Client: The target is glutaredoxin, with this sequence: MANIEIYTKATCPFCHRAKALLNSKGVSFQEIAIDGDAVKREEMIKRSGRTTVPQIFIDAQHIGGCDDLYALDARGGLDPLLR

The starting minibinder is: SNNEELEAINLVKSVFPKEAKKAIKEAKKEKDDQKKKVIFAILLDDIMDKDPDLMYKLYKLAAKIKGEPYEVSESAVNRQFEKLVEIFINYAKQ

Co-folded model of the target and the binder:
Amino acid sequence: MANIEIYTKATCPFCHRAKALLNSKGVSFQEIAIDGDAVKREEMIKRSGRTTVPQIFIDAQHIGGCDDLYALDARGGLDPLLR
Amino acid sequence: SNNEELEAINLVKSVFPKEAKKAIKEAKKEKDDQKKKVIFAILLDDIMDKDPDLMYKLYKLAAKIKGEPYEVSESAVNRQFEKLVEIFINYAKQ
């Protein structure tokens, strides 16, 4: 099973949309909340090069944000990564 | 920096003076640009949580500074947020 990590904030619509897609695939994922957590926020910035949520990693590969995840799925690239 | 960059800074300092002063002071002490990004990302997230109308005004300023139309797509919001972080980092370096 793929190791899925998503960096999130509680009040983040794109985070909710990204999680909805992953849930629709029936997969488990590790949610890493950066709310009030400067260490996790710095980790996200270092791993992704981005300051914003969500940031999604599948088996340590940086997928990107919500739109990137949906675009990957639309082109048939997500399901093979989730196995 | 230009007049719109100072406008964004001054709007935040006017509405959230204590938070802005603390973030700028911390960023001036910090030599690591990654840690400066963390400081100002936290400030901007706090603004969005407490005063989303101000944050949307800041996003509009960021779009104008970049020479882009104001949009609310994920990519546009991300570019606007990142521009605001850059503006604060550059201000703290003065």
């Amino acid at each position: 099973m793929a190791n899925i990590e998503i960096y999130t904030k509680a009040t983040c619509p794109f985070c909710h949309r990204a999680k909805a897609l992953l849930n629709s695939k029936g997969v488990s994922f590790q949610e890493i909340a950066i709310d009030g957590d400067a260490v996790k926020r710095e980790e996200m910035i270092k791993r992704s090069g981005r300051t914003t949520v969500p940031q999604i990693f599948i088996d340590a590969q940086h997928i990107g944000g919500c739109d990137d995840l949906y675009a990957l799925d639309a082109r048939g690239g997500l399901d093979p990564l989730l196995r | 920096s230009n007049n719109e960059e100072l406008e964004a800074i001054n709007l935040v300092k006017s509405v959230f003076p204590k938070e802005a002063k603390k973030a700028i002071k911390e960023a001036k002490k910090e030599k690591d640009d990654q840690k400066k990004k963390v400081i100002f990302a936290i400030l901007l997230d706090d603004i969005m949580d407490k005063d989303p109308d101000l944050m949307y005004k800041l996003y509009k300023l960021a779009a104008k500074i970049k020479g882009e139309p104001y949009e609310v797509s994920e990519s546009a919001v991300n570019r606007q947020f990142e521009k605001l972080v850059e503006i604060f980092i550059n201000y703290a370096k003065q």

Consultant: All structures and binding effects here are computed estimates, and none has been tested by experiment.

Client: What does E82Q, in the binder's fifth helix, do?

Consultant: The modelled interface deteriorates sharply. Glu82 forms a salt bridge with the target's Arg50, whereas neutral glutamine only grazes the neighbouring Thr51. The bridge from binder Lys35 to target Glu42 also goes, and a new one from binder Asp49 to target Lys9 apparently cannot compensate. The starting sequence remains the working design.

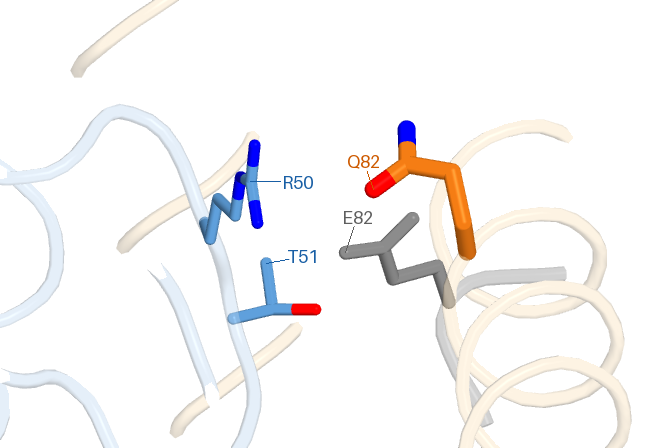
E82Q beside target Arg50 and Thr51, with the old side chain gray, the new one orange and target residues blue. In every panel, a dashed line is a polar contact in that particular model; the text goes by what most predictions agree on, which may be fewer bonds.

Client: And I42M, in the third helix?

Consultant: This variant is more likely to bind, by the model, and becomes the working design. Isoleucine rests against target Ala38 and Arg41, methionine against Gly36 and Ala38. The flexible, unbranched chain may fit this surface more easily. Binder Glu82 also gains a hydrogen bond to target Thr51.

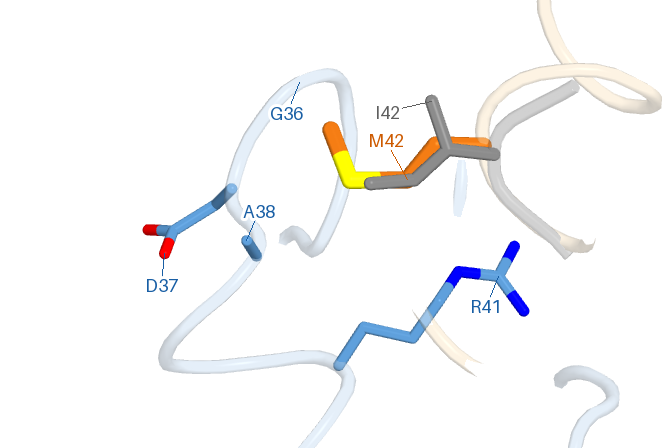
I42M with target Gly36, Asp37, Ala38 and Arg41.

Client: What about D45T in the third helix with S75E in the fifth?

Consultant: The pair is predicted to be severely damaging, and the binder cannot be placed reliably. Threonine lacks the charge Asp45 uses to bridge target Lys9 and Arg41, and Glu75 could repel target Asp67. This step cannot separate the two effects.

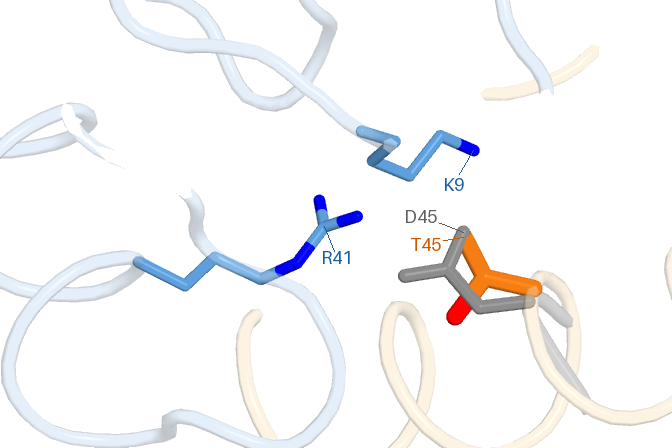
D45T laid onto the earlier pose, beside target Lys9 and Arg41.

Client: How does E71K, in a binder loop, fare?

Consultant: It is predicted to be tolerated, with no real gain, and is not kept. Neither side chain holds a steady contact with the target, which probably explains why reversing the charge matters so little.

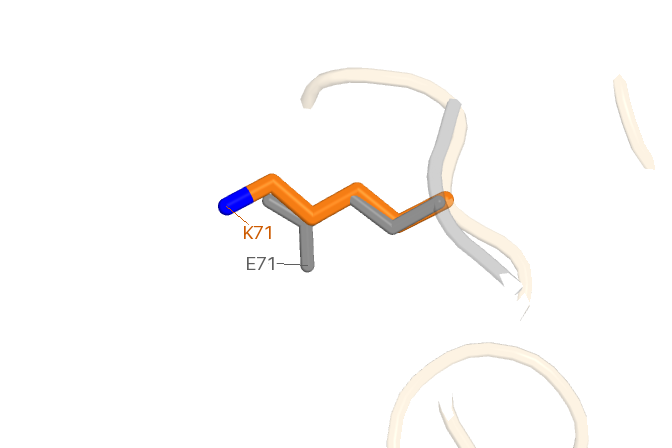
E71K, with no target residue near enough to draw.

Client: And S73T, in the same loop?

Consultant: The modelled interface is essentially unchanged. Serine and threonine are both small and polar, and both merely brush target Phe14. The working design keeps Ser73 at this step.

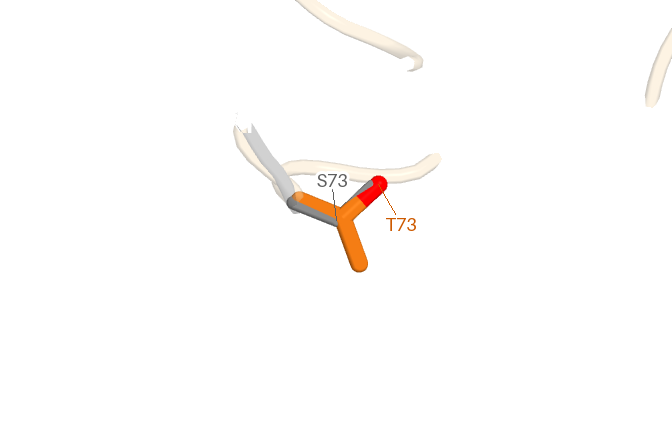
S73T, with no target residue in drawing range.

Client: What happens with M42R and D45L together?

Consultant: The binder is far less likely to bind, by the model, and finds no dependable placement. Leucine cannot make Asp45's salt bridges to target Lys9 and Arg41, while Arg42 would bring positive charge toward that already positive patch. Either or both could be responsible.

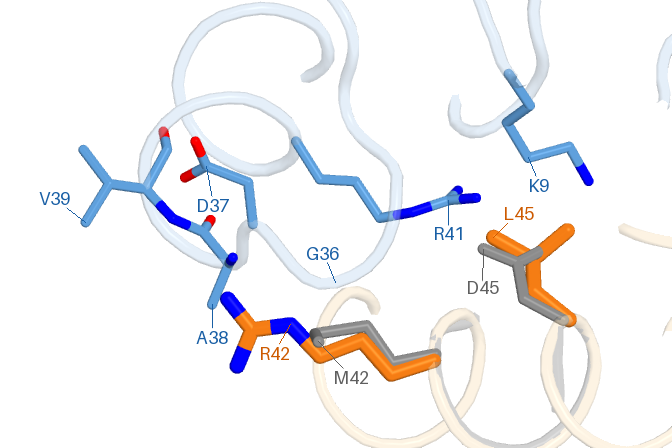
M42R and D45L laid onto the earlier pose, near target Lys9, Gly36, Ala38 and Arg41.

Client: What does Q34W do in the third helix?

Consultant: The modelled interaction gets weaker. Gln34 hardly reaches target Ile45, while tryptophan lies against target Glu42 and Lys46. However, binder Lys35 loses its salt bridge to that same Glu42, so the bulky ring may displace something more useful than it supplies.

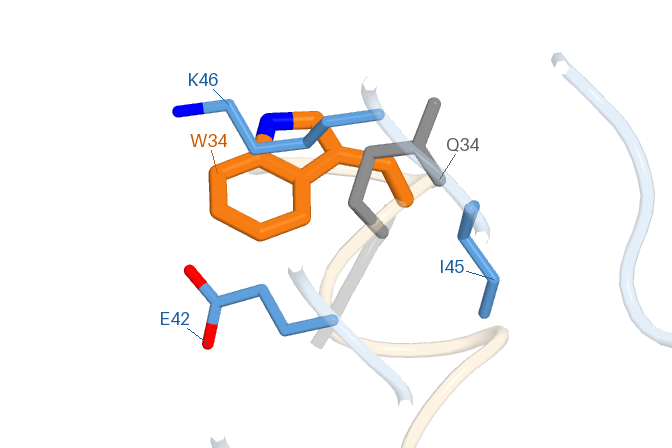
Q34W with target Glu42, Ile45 and Lys46.

Client: And E74L, in the fifth helix?

Consultant: It is predicted to be very damaging, leaving the binding geometry uncertain. Glu74 nestles against target Phe14, Gly65, Cys66 and Asp67, and hydrogen-bonds to the backbone of the last two. Backbone NH groups at the start of a helix suit a carboxylate, and leucine's side chain cannot accept such bonds.

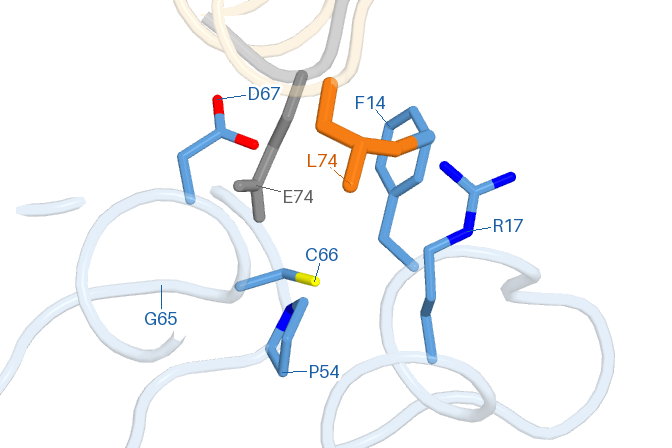
E74L among target Phe14, Gly65, Cys66 and Asp67.

Client: Further along that helix, what about F81K?

Consultant: The modelled interaction gets much weaker. Lysine keeps the phenylalanine's contact with target Thr52 and adds a hydrogen bond to the Thr51 backbone, but its charge sits near target Arg41. Repulsion and the missing aromatic surface plausibly outweigh the new bond.

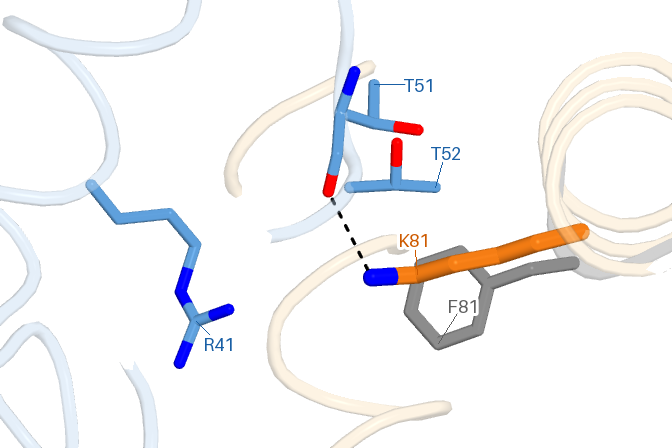
F81K with target Arg41, Thr51 and Thr52.

Client: What comes of M42R with the loop substitution V72M?

Consultant: The modelled interface deteriorates greatly. Met42 lies against target Gly36 and Ala38, but arginine only skims Ala38. Binder position 72 barely meets target Phe14 with either side chain. That makes Arg42 the likelier cause, though it is not isolated here.

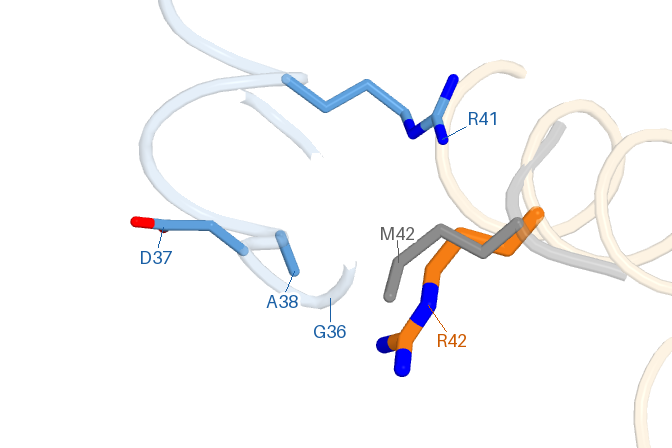
M42R beside target Gly36, Asp37, Ala38 and Arg41.

Client: And D45Y alone?

Consultant: By the model, this variant is much less likely to bind. Tyrosine spreads across target Lys9, Ile34, Arg41 and Thr51, and hydrogen-bonds to the Thr51 backbone. Yet it gives up the salt bridges to Lys9 and Arg41, suggesting that charge matters more here than contact area.

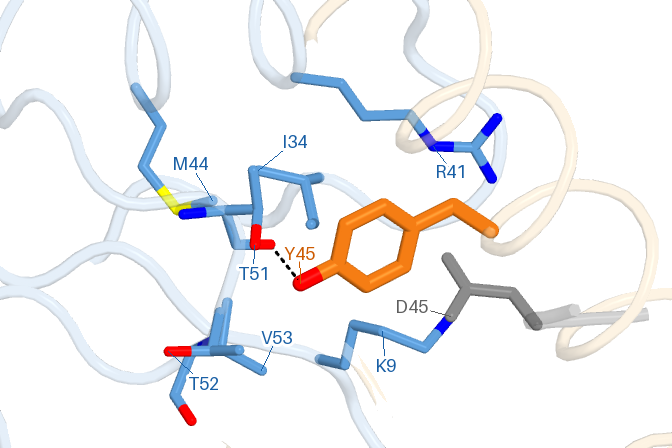
D45Y among target Lys9, Ile34, Arg41 and Thr51.

Client: What about its neighbour, with D46E?

Consultant: Predicted binding stays about level, and the substitution is not carried forward. Glutamate preserves the charge and adds reach, but like aspartate it makes no lasting contact with the target.

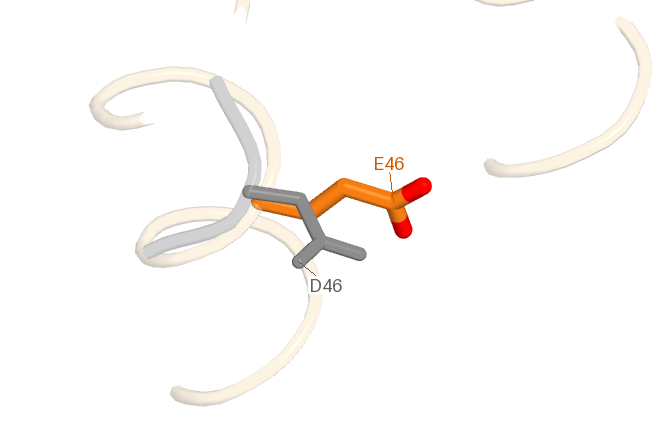
D46E, with no target residue close enough to show.

Client: How does D32G, in a loop, fare together with E74M?

Consultant: The combination is predicted to be highly damaging, and no trustworthy complex emerges. Removing Asp32 might ease repulsion from target Glu42, though glycine could also loosen the loop. Methionine cannot reproduce Glu74's bonds to the target backbone. This resembles E74L, but a contribution from Gly32 remains possible.

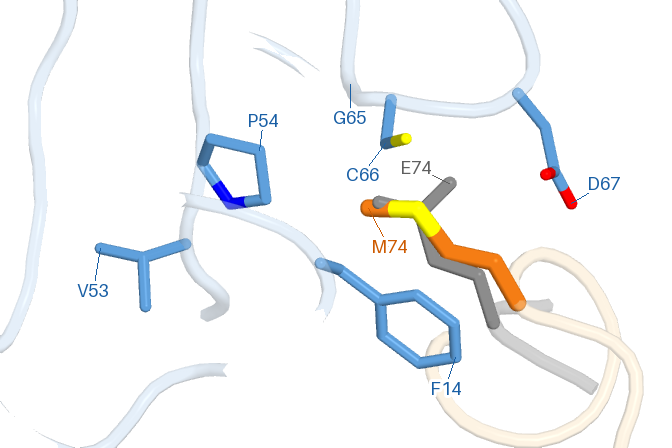
E74M with target Phe14, Pro54, Cys66 and Asp67.

Client: And A41D with M42F, both in the third helix?

Consultant: Binding becomes far less likely, by the model, with no well-defined arrangement to inspect. Ala41 sits against target Arg41, so an aspartate might seem attractive. It may lack room, or the rigid Phe42 ring may fit poorly by target Gly36 and Ala38. The contacts cannot settle this.

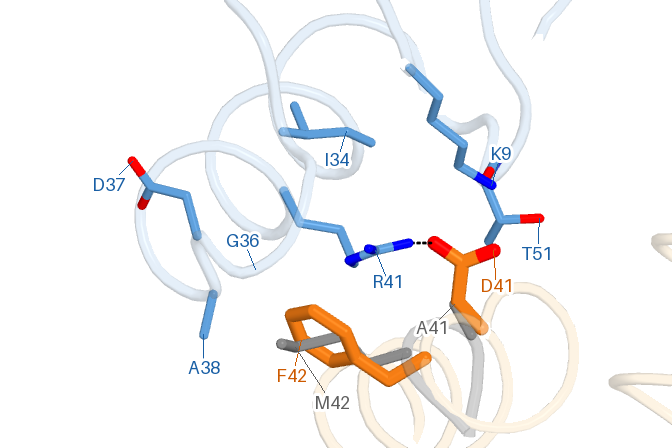
A41D and M42F near target Gly36, Ala38, Arg41 and Thr51.

Client: What about A41S with S73T?

Consultant: The modelled interface improves, and both substitutions join Met42 in the working design. Ser41 stays small but turns alanine's simple contact with target Arg41 into a hydrogen bond. Binder Lys37 and Phe81 also regain contacts with target Ile45 and Thr51, respectively, and Met42 shifts from target Gly36 to Arg41. Thr73 still only grazes target Phe14 and is neutral alone, so Ser41 probably supplies the gain.

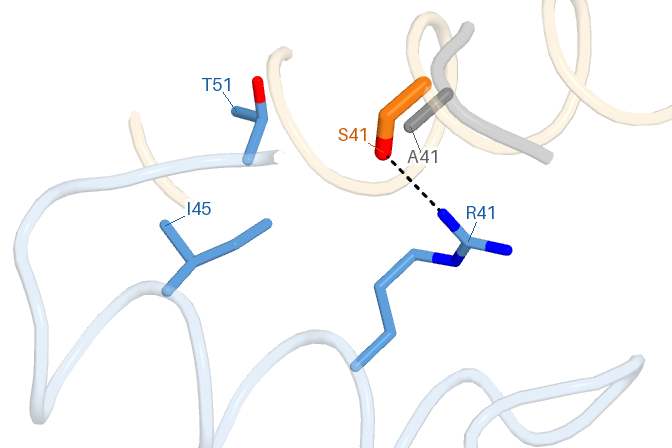
A41S with target Arg41, Ile45 and Thr51.

Client: On that working design, what does E74F do?

Consultant: The modelled interaction gets far weaker. The ring covers target Phe14, Val53, Pro54 and Gly65 through Asp67, but the hydrogen bonds to the Cys66 and Asp67 backbone disappear from this position. Broader packing seems a poor replacement, even with the like-charge pairing with Asp67 removed.

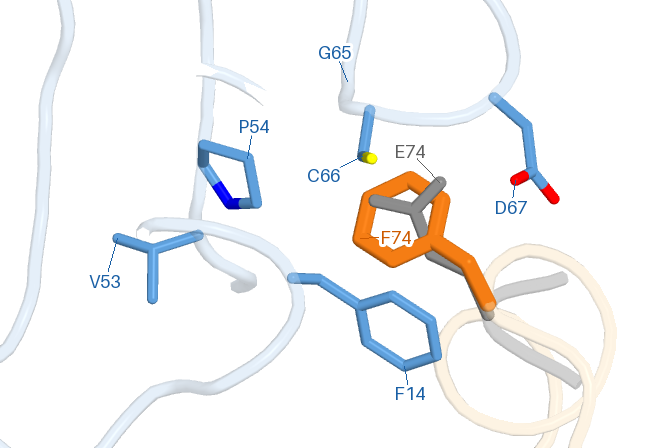
E74F among target Phe14, Val53, Pro54, Gly65, Cys66 and Asp67.

Client: And S75T, next to it?

Consultant: This step is predicted to be tolerated, without a clear advantage, so Ser75 stays. Both residues sit at the fringe of target Asp67, where an extra methyl group appears to add little.

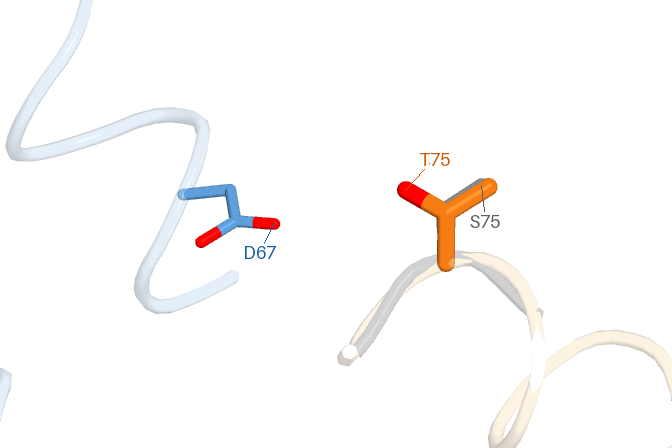
S75T beside target Asp67.

Client: What happens with K37L in the third helix and F81N in the fifth?

Consultant: The modelled interface deteriorates badly. Leu37 still meets target Ile45 and Asn81 still meets target Thr52, but both lose contact with target Thr51. The shorter side chains may leave that loop poorly covered, although their individual shares are unknown.

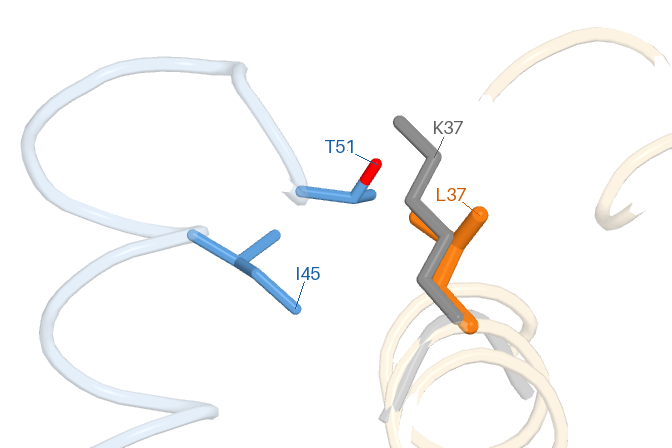
K37L with target Ile45 and Thr51.

Client: And D45H?

Consultant: It is predicted to be strongly damaging. Histidine touches target Lys9 and Arg41 and hydrogen-bonds to the Thr51 backbone, but it is mostly uncharged and forms neither of aspartate's salt bridges. Binder Asp49 picks up target Lys9, seemingly to little effect, while binder Lys35 loses its bridge to target Glu42.

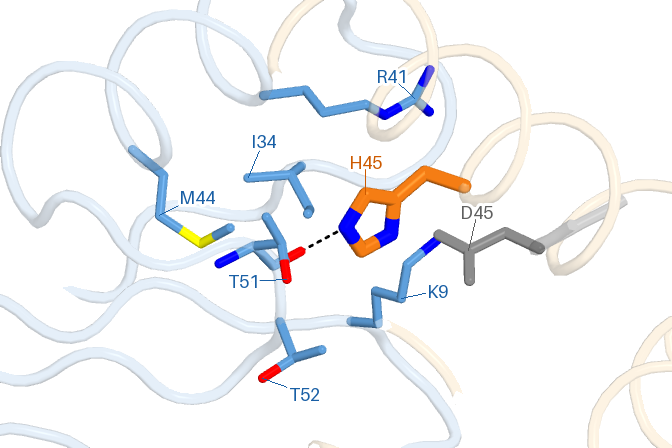
D45H among target Lys9, Ile34, Arg41 and Thr51.

Client: Which design comes out best overall?

Consultant: The one carrying I42M, A41S and S73T, which by the model is far more likely to bind than the start and has a confidently predicted interface. Its sequence is: SNNEELEAINLVKSVFPKEAKKAIKEAKKEKDDQKKKVIFSMLLDDIMDKDPDLMYKLYKLAAKIKGEPYEVTESAVNRQFEKLVEIFINYAKQ

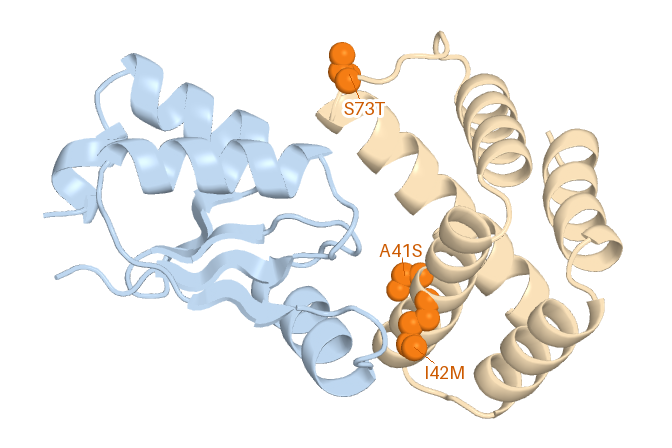
The final complex, with the target pale blue, the binder pale orange and the I42M, A41S and S73T side chains as orange spheres.

Client: So what does this target want from a binder?

Consultant: The predictions favor well-placed acidic side chains on the binder's third and fifth helices. Asp45 pairs with target Lys9 and Arg41, Glu74 bonds to the backbone of target Cys66 and Asp67, and Glu82 pairs with target Arg50.

Around them, they favor a small hydrogen-bonding residue at binder position 41 and flexible, nonpolar methionine at 42. Binder Lys37 and Phe81 cover the target's Thr51 and Thr52 loop, and Lys35 bridges to target Glu42. Binder Val38 and Asn78 also make contacts, but no substitution probes them.

The models argue against trading those acids for neutral side chains, even ones that touch more of the target. They also disfavor tryptophan at binder position 34 and positive charge near target Arg41. The substitutions tried singly at peripheral binder positions 46, 71, 73 and 75 make little predicted difference.